# Mutating a minibinder against the PH domain of human alsin

Target, the alsin PH domain: GKMTDSLRKPERRLLCESSNRALSLQHAGRFSVNWFILFNDALVHAQFSTHHVFPLATLWAEPLSEEAGGVNGLKITTPEEQFTLISSTPQEKTKWLRAISQAVDQA

Starting minibinder: QEIYFFKENMSFDEKKKLMLRIFEKILNEGRPKAVKFEAKGYTLTFIFEDGRVTIIVLAKNMSEEEVQFFKNASEAMFELLQ

Predicted structure:
Amino acid sequence: GKMTDSLRKPERRLLCESSNRALSLQHAGRFSVNWFILFNDALVHAQFSTHHVFPLATLWAEPLSEEAGGVNGLKITTPEEQFTLISSTPQEKTKWLRAISQAVDQA
Amino acid sequence: QEIYFFKENMSFDEKKKLMLRIFEKILNEGRPKAVKFEAKGYTLTFIFEDGRVTIIVLAKNMSEEEVQFFKNASEAMFELLQ
Repeated sequence: GKMTDSLRKPERRLLCESSNRALSLQHAGRFSVNWFILFNDALVHAQFSTHHVFPLATLWAEPLSEEAGGVNGLKITTPEEQFTLISSTPQEKTKWLRAISQAVDQA
Repeated sequence: QEIYFFKENMSFDEKKKLMLRIFEKILNEGRPKAVKFEAKGYTLTFIFEDGRVTIIVLAKNMSEEEVQFFKNASEAMFELLQ
């Protein structure tokens, strides 16, 4: 093996991104801007003043129940933090949960 | 050298889609060694090891919040590619 990861890495692919407020943070105002960009090996979260890159190798996602007034929630857990995303529709929740879970399994 | 322009009539979502297209191209071109933001010219520049650059010119009518958003997104992409 080599001392660095200078060998060719697997090709990174864009899988999906949040648009038209398909996802938001649970505790953020509904007009806040959050851009989630899912690659096969990382989840990127961009805001107006900050950003975070979450490697999928140490990330997991799980659905939350809709019991709290129809909230379409999924919980993201990483070693440093956990947070809840709220989808705009149940279809967006299903799409994002499936995409993240599949990418995590393959990471 | 490649240069991309955000036009003044683009919506926020259209700007995001253009930025994603640029990011996909950068993913396929290799690992940039630096990203710079020049606020006076409203430009983001990805600089590659071989001296190639990709320049993104932001529209002058963008709010400071939108400019910071695309600066942050470009820095996130740079971090991802390291």

Every structure and every effect on binding described here is computed rather than measured.

## F69L + L80D

The predicted verdict on F69L + L80D is a greatly impaired binder. In the baseline, the best design so far, both positions lie on binder helix 2. F69 nestles among target V33, W35, A46, Q47 and F48, while L80 rests against target R12 and F39. The mutant cannot be placed reliably on the target. Shrinking the ring and charging the leucine site could each weaken packing, but their effects cannot be separated.

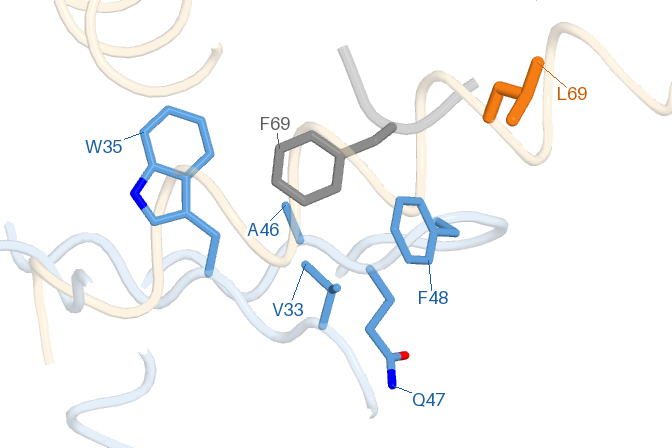
F69L, with the mutant laid onto the earlier design's pose, near target V33, W35, A46, Q47 and F48 (old side chain gray, new one orange, target blue). Here and below, any dashes link polar atoms that lie close in one sampled model; the text follows the consensus of the predictions, so the two can differ.

## D13E

Benchmarked against the baseline, D13E ranks higher for predicted binding. On binder helix 1, aspartate only grazes target N20, whereas glutamate forms a hydrogen bond with that residue's backbone. The extra methylene plausibly improves its reach to this target loop. D13E is carried forward.

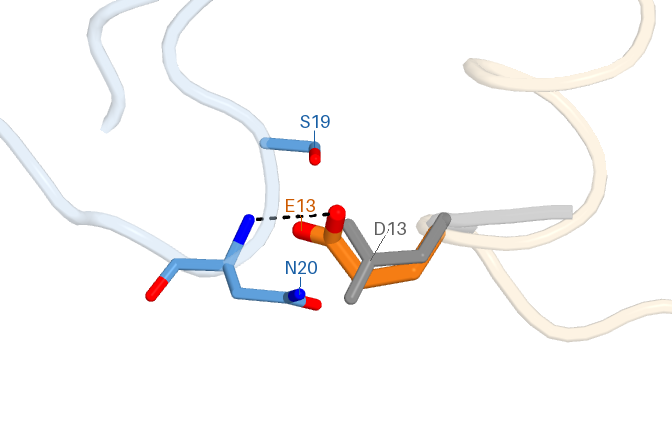
D13E beside target S19 and N20.

## K16M + V53K

K16M + V53K is predicted to help binding. On binder helix 1, methionine keeps the lysine's contact with target W35 and adds target S19, and binder L20 gains packing against target L14. Binder position 53, on strand 4, has no lasting target contact either way. An uncharged, flexible chain beside tryptophan is the likelier source of the gain, though neither mutation is tested alone. Both join the baseline.

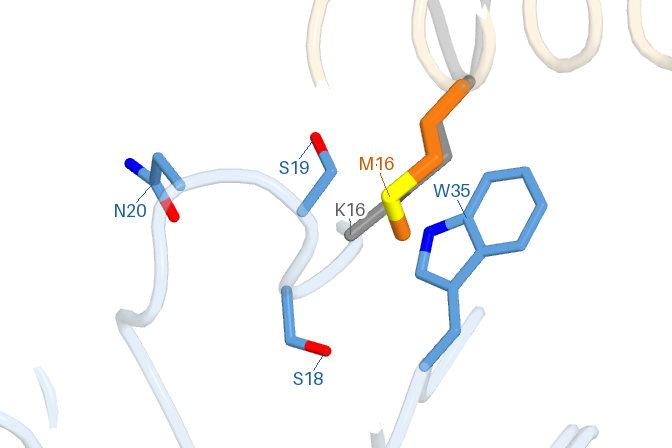
K16M with target S18, S19, N20 and W35.

## F12L + E13D

With F12L + E13D, the modelled association is about on par with the baseline. On binder helix 1, leucine preserves the phenylalanine's contact with target V33. E13 only brushes target S19, N20 and R21 in this baseline, while aspartate hydrogen-bonds to the N20 backbone. Either acid can evidently make that bond, so reach alone is an incomplete account of D13E. The baseline is unchanged.

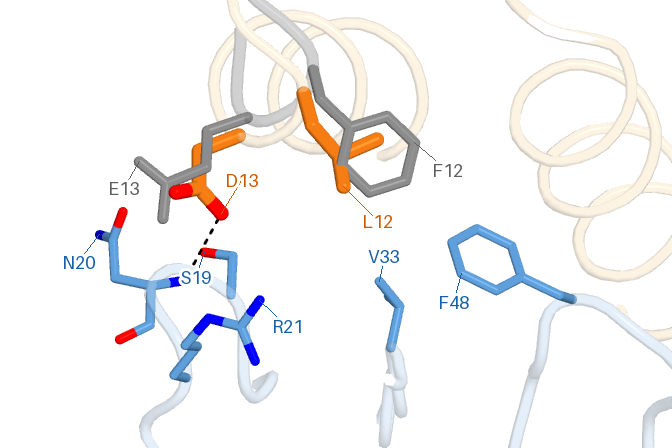
F12L and E13D with target S19, N20, R21, V33 and F48.

## N28K + N72G

N28K + N72G is predicted to yield a looser binder. In a binder loop, N28 touches target E11 and hydrogen-bonds to the backbone of target R12; lysine keeps neither contact. On binder helix 2, N72 hydrogen-bonds to target H51 and the backbones of target Q47 and T50, whereas glycine retains only a bond from its own backbone to H51. Both losses probably matter, and the pair is discarded.

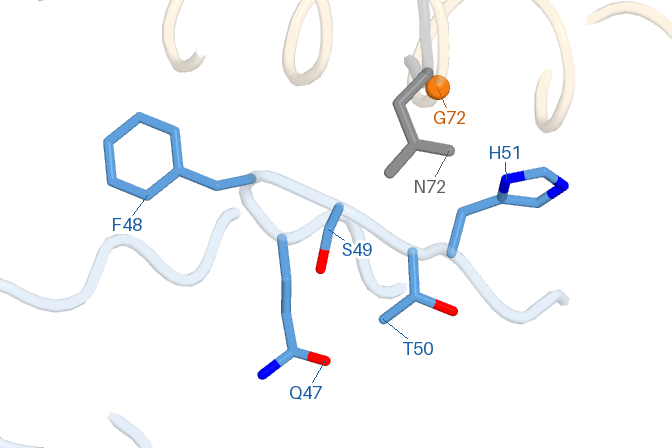
N72G against target Q47, F48, S49, T50 and H51.

## E75S + L80W

For E75S + L80W, the computed verdict is severe impairment. On binder helix 2, E75 hardly reaches target H51, but L80 fits against target R12, F39 and V53. No dependable complex emerges for the mutant. Tryptophan may be too bulky for the leucine site, although serine could also contribute. Neither mutation is kept.

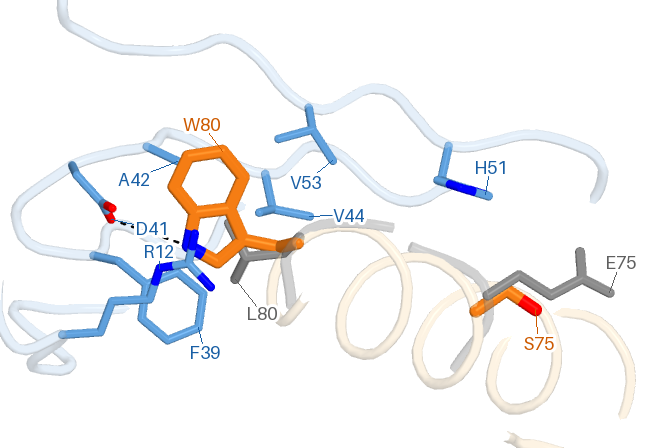
E75S and L80W with target R12, F39, D41, A42, V44, H51 and V53.

## L18F + T54V

Compared with the baseline, L18F + T54V ranks far higher for predicted binding. Neither binder position, 18 on helix 1 or 54 on strand 4, touches the target consistently before or after. Elsewhere, binder E13 gains contact with target S19 and binder N72 with target S49, while binder M19 loses its packing on target W35.

These small shifts do not explain so large a gain. Phenylalanine may improve packing within the binder, and valine suits a strand, so a better-supported fold is one possibility. Both mutations enter the baseline.

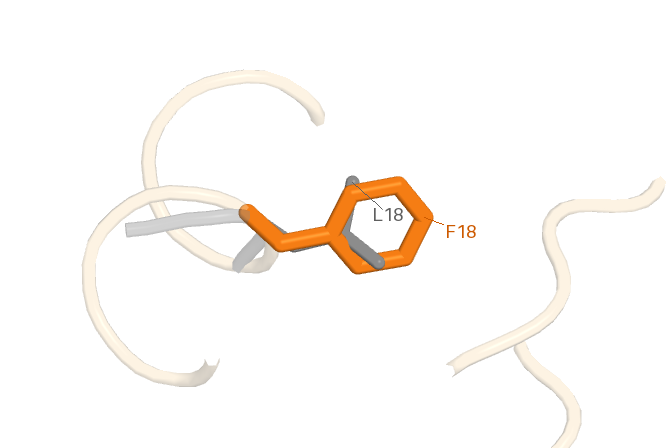
L18F, with no target residue close enough to be drawn.

## E13I + L27K

E13I + L27K is expected to hinder binding greatly. On binder helix 1, E13 lies against target S19 and N20, but isoleucine only skims S19. L27 packs against target R12, R13 and F39; lysine keeps only R12, adding a bond to its backbone. Binder N28 also loses both its contacts. A positive charge probably sits poorly beside two arginines and a phenyl ring, though isoleucine may share responsibility. The baseline stands.

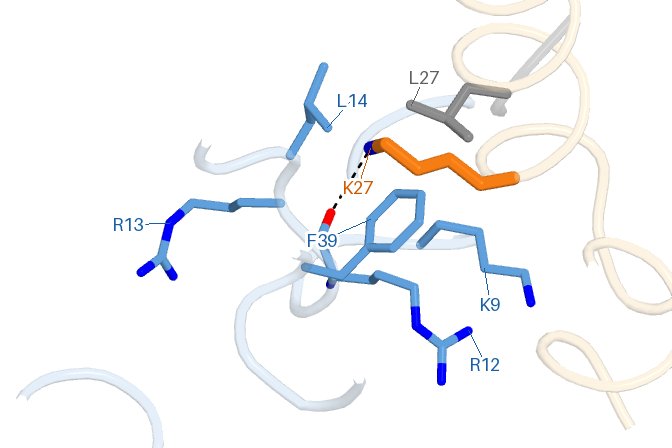
L27K near target K9, R12, R13, L14 and F39.

## N72D

For the binder carrying N72D, predicted association is strongly disfavored relative to the baseline. N72 lies along target F48 through H51, hydrogen-bonding to H51 and the Q47 and T50 backbones. With aspartate, the binder finds no well-defined placement. The two side chains are nearly the same size, which points to chemistry: aspartate cannot donate hydrogen bonds as the amide does, and it brings a charge close to backbone carbonyls. Asparagine stays.

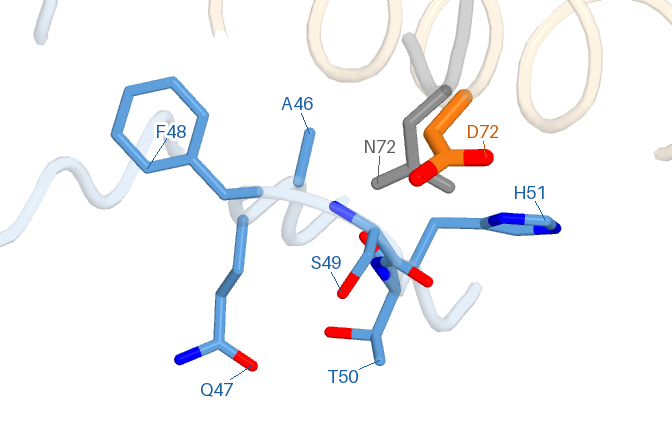
N72D among target A46, Q47, F48, S49, T50 and H51.

## M19D + I55T

M19D + I55T yields a binder predicted to be roughly equivalent to the baseline. Binder position 19, on helix 1, only grazes target W35 as either residue, and position 55, on strand 4, stays clear of the target. Binder F23, F69 and L80 lose contact with target W35, A46 and V53, respectively, at no evident cost. The mutated positions seem peripheral enough to tolerate polar groups, but the pair is not adopted.

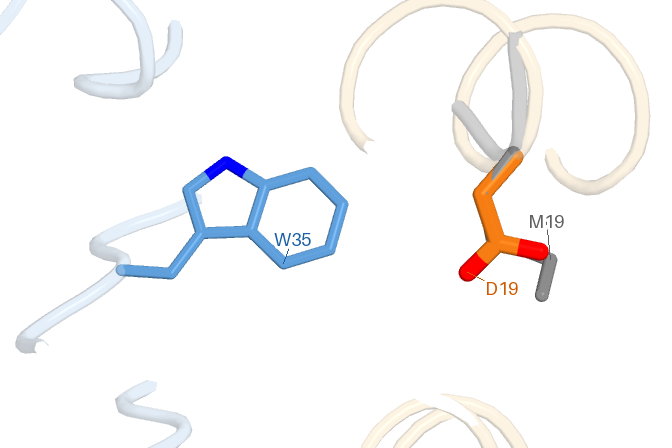
M19D next to target W35.

## E24R + P32S

The prediction for E24R + P32S is a much poorer binder. Position 24 on binder helix 1 touches target L14 as either residue, and binder loop position 32 makes no persistent contact. Binder L20, F23 and N28 each lose a contact while M19, A76 and L80 each gain one, leaving the size of the drop unexplained. Charge reversal near target R12 and R13, or a floppier loop without proline, might be responsible. The pair is dropped.

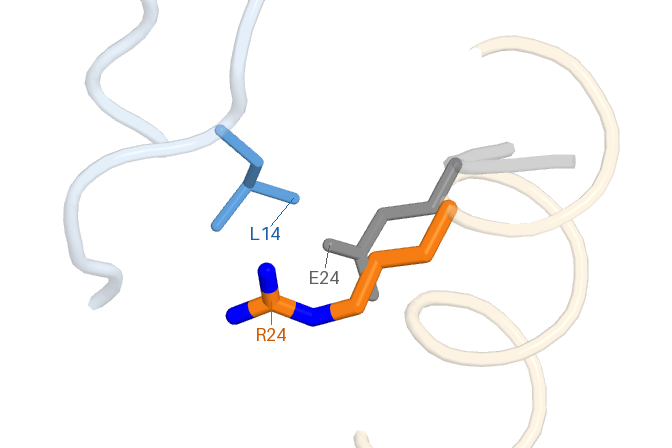
E24R next to target L14.

## E13G

Measured against the baseline in the model, E13G ranks lower for binding. Glycine gives up the glutamate's contacts with target S19 and N20, and binder N72 loses target S49. This single mutation suggests that a side chain here is useful, for reaching the target loop, for stabilizing binder helix 1, or both. E13 is retained.

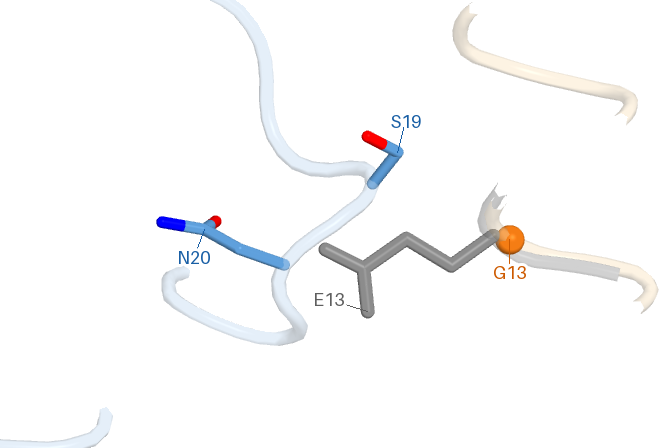
E13G facing target S19 and N20.

## F12I + Q68M

F12I + Q68M is predicted to hinder binding substantially. Isoleucine loses the contact with target V33 that both phenylalanine and leucine make, and binder E13 and K17 lose target S19. On binder helix 2, methionine packs against target F48, which glutamine only brushed. Isoleucine's branching near the backbone may unsettle the start of helix 1, though Q68M cannot be cleared. Neither is carried forward.

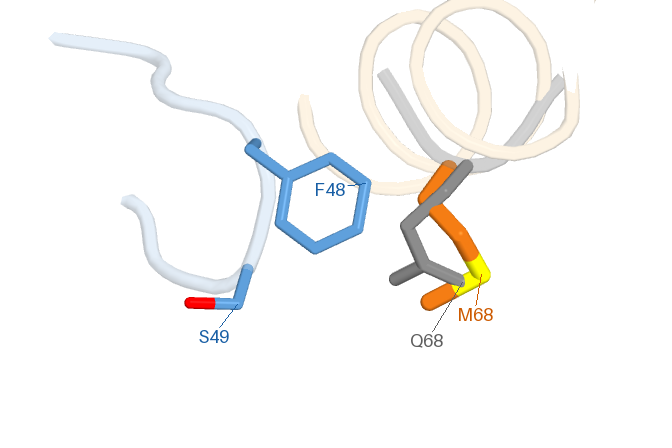
Q68M beside target F48 and S49.

## F69M

With F69M, the computed association is less favorable than the baseline's. Methionine still touches target W35 and Q47 but loses V33, A46 and F48. Binder M19 and F70 pick up target W35 as binder F23 releases it. A slender chain apparently fills this site less well than a broad ring, consistent with the earlier mutant containing F69L. Phenylalanine remains.

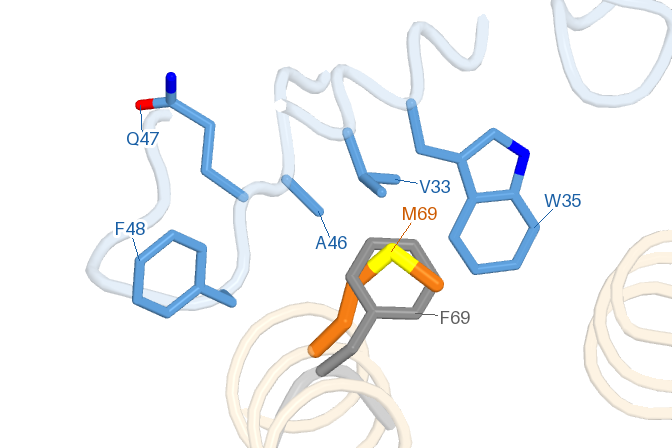
F69M among target V33, W35, A46, Q47 and F48.

## M19N + L27P

M19N + L27P is expected to yield a far looser binder. In the baseline, M19 is marginal to target W35, while L27 packs against target R12, R13 and F39. The mutant has no trustworthy bound arrangement. Since position 19 tolerated aspartate, proline is the stronger suspect: it removes the leucine side chain and could distort the end of binder helix 1. The baseline is kept.

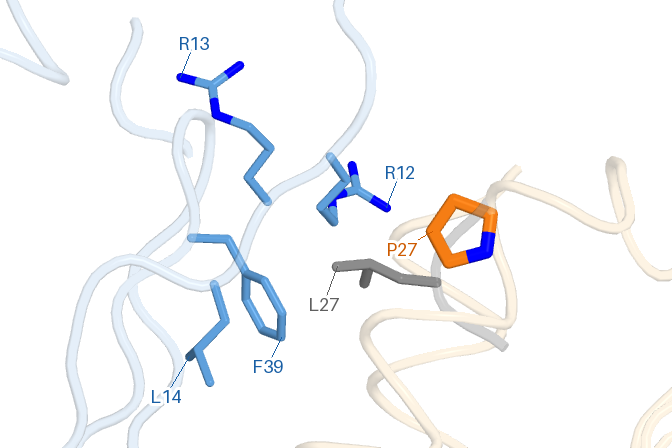
L27P near target R12, R13, L14 and F39.

## M16S + A73L

The modelled verdict on M16S + A73L is a heavily impaired binder. Serine still touches target W35 but loses S19, as do binder E13 and K17, although E13 gains a salt bridge to target R21. On binder helix 2, leucine meets W35 just as alanine did. Its bulk may shift the helices while serine covers less surface, but the two effects are not isolated. Both mutations are left out.

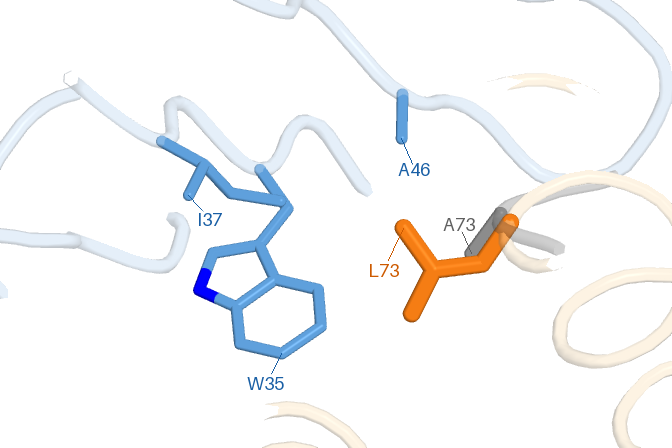
A73L with target W35, I37 and A46.

## The resulting design

The best design carries D13E + K16M + L18F + V53K + T54V. Its predicted binding is far better than that of the start, and its interface is modelled with confidence.

Final sequence: QEIYFFKENMSFEEKMKFMLRIFEKILNEGRPKAVKFEAKGYTLTFIFEDGRKVIIVLAKNMSEEEVQFFKNASEAMFELLQ

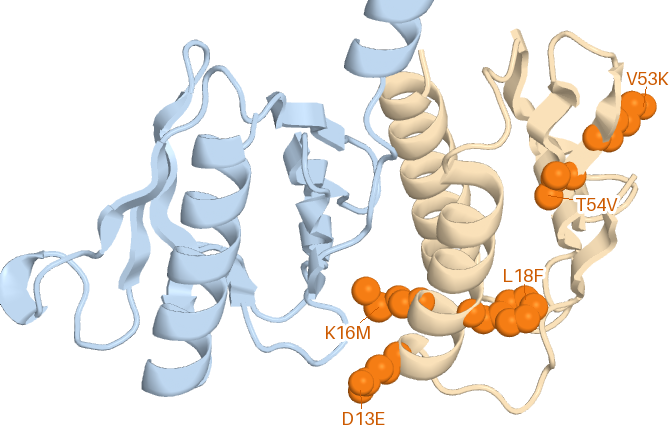
The final complex, with the target pale blue, the binder pale orange and side chains that differ from the start as orange spheres.

## What this target wants from a binder

The predictions favor two helices covering the hydrophobic surface around target W35 and F39. Binder M16, L20, F23, F69 and A73 surround W35, with an aromatic ring preferred at 69 and, more tentatively, a small residue at 73. Binder L27, M77 and L80 cover F39, with leucine the best option tried at 27 and 80. Phenylalanine or leucine at 12 reaches target V33.

At the polar edges, the predictions favor a neutral amide at binder 72 for the target Q47–H51 stretch, and an acid at 13, preferably glutamate, for target S19 and N20. The best design also keeps binder N28 bonded to the target R12 backbone, K17 paired with target E17, and E79 bonded to target H51. Away from the interface, F18 and V54 are favored as a pair.

The clearest things to avoid are aspartate at 72, methionine at 69 and glycine at 13. Paired mutations also warn against lysine or proline at 27, aspartate or tryptophan at 80, isoleucine at 12, arginine at 24 and added bulk at 73.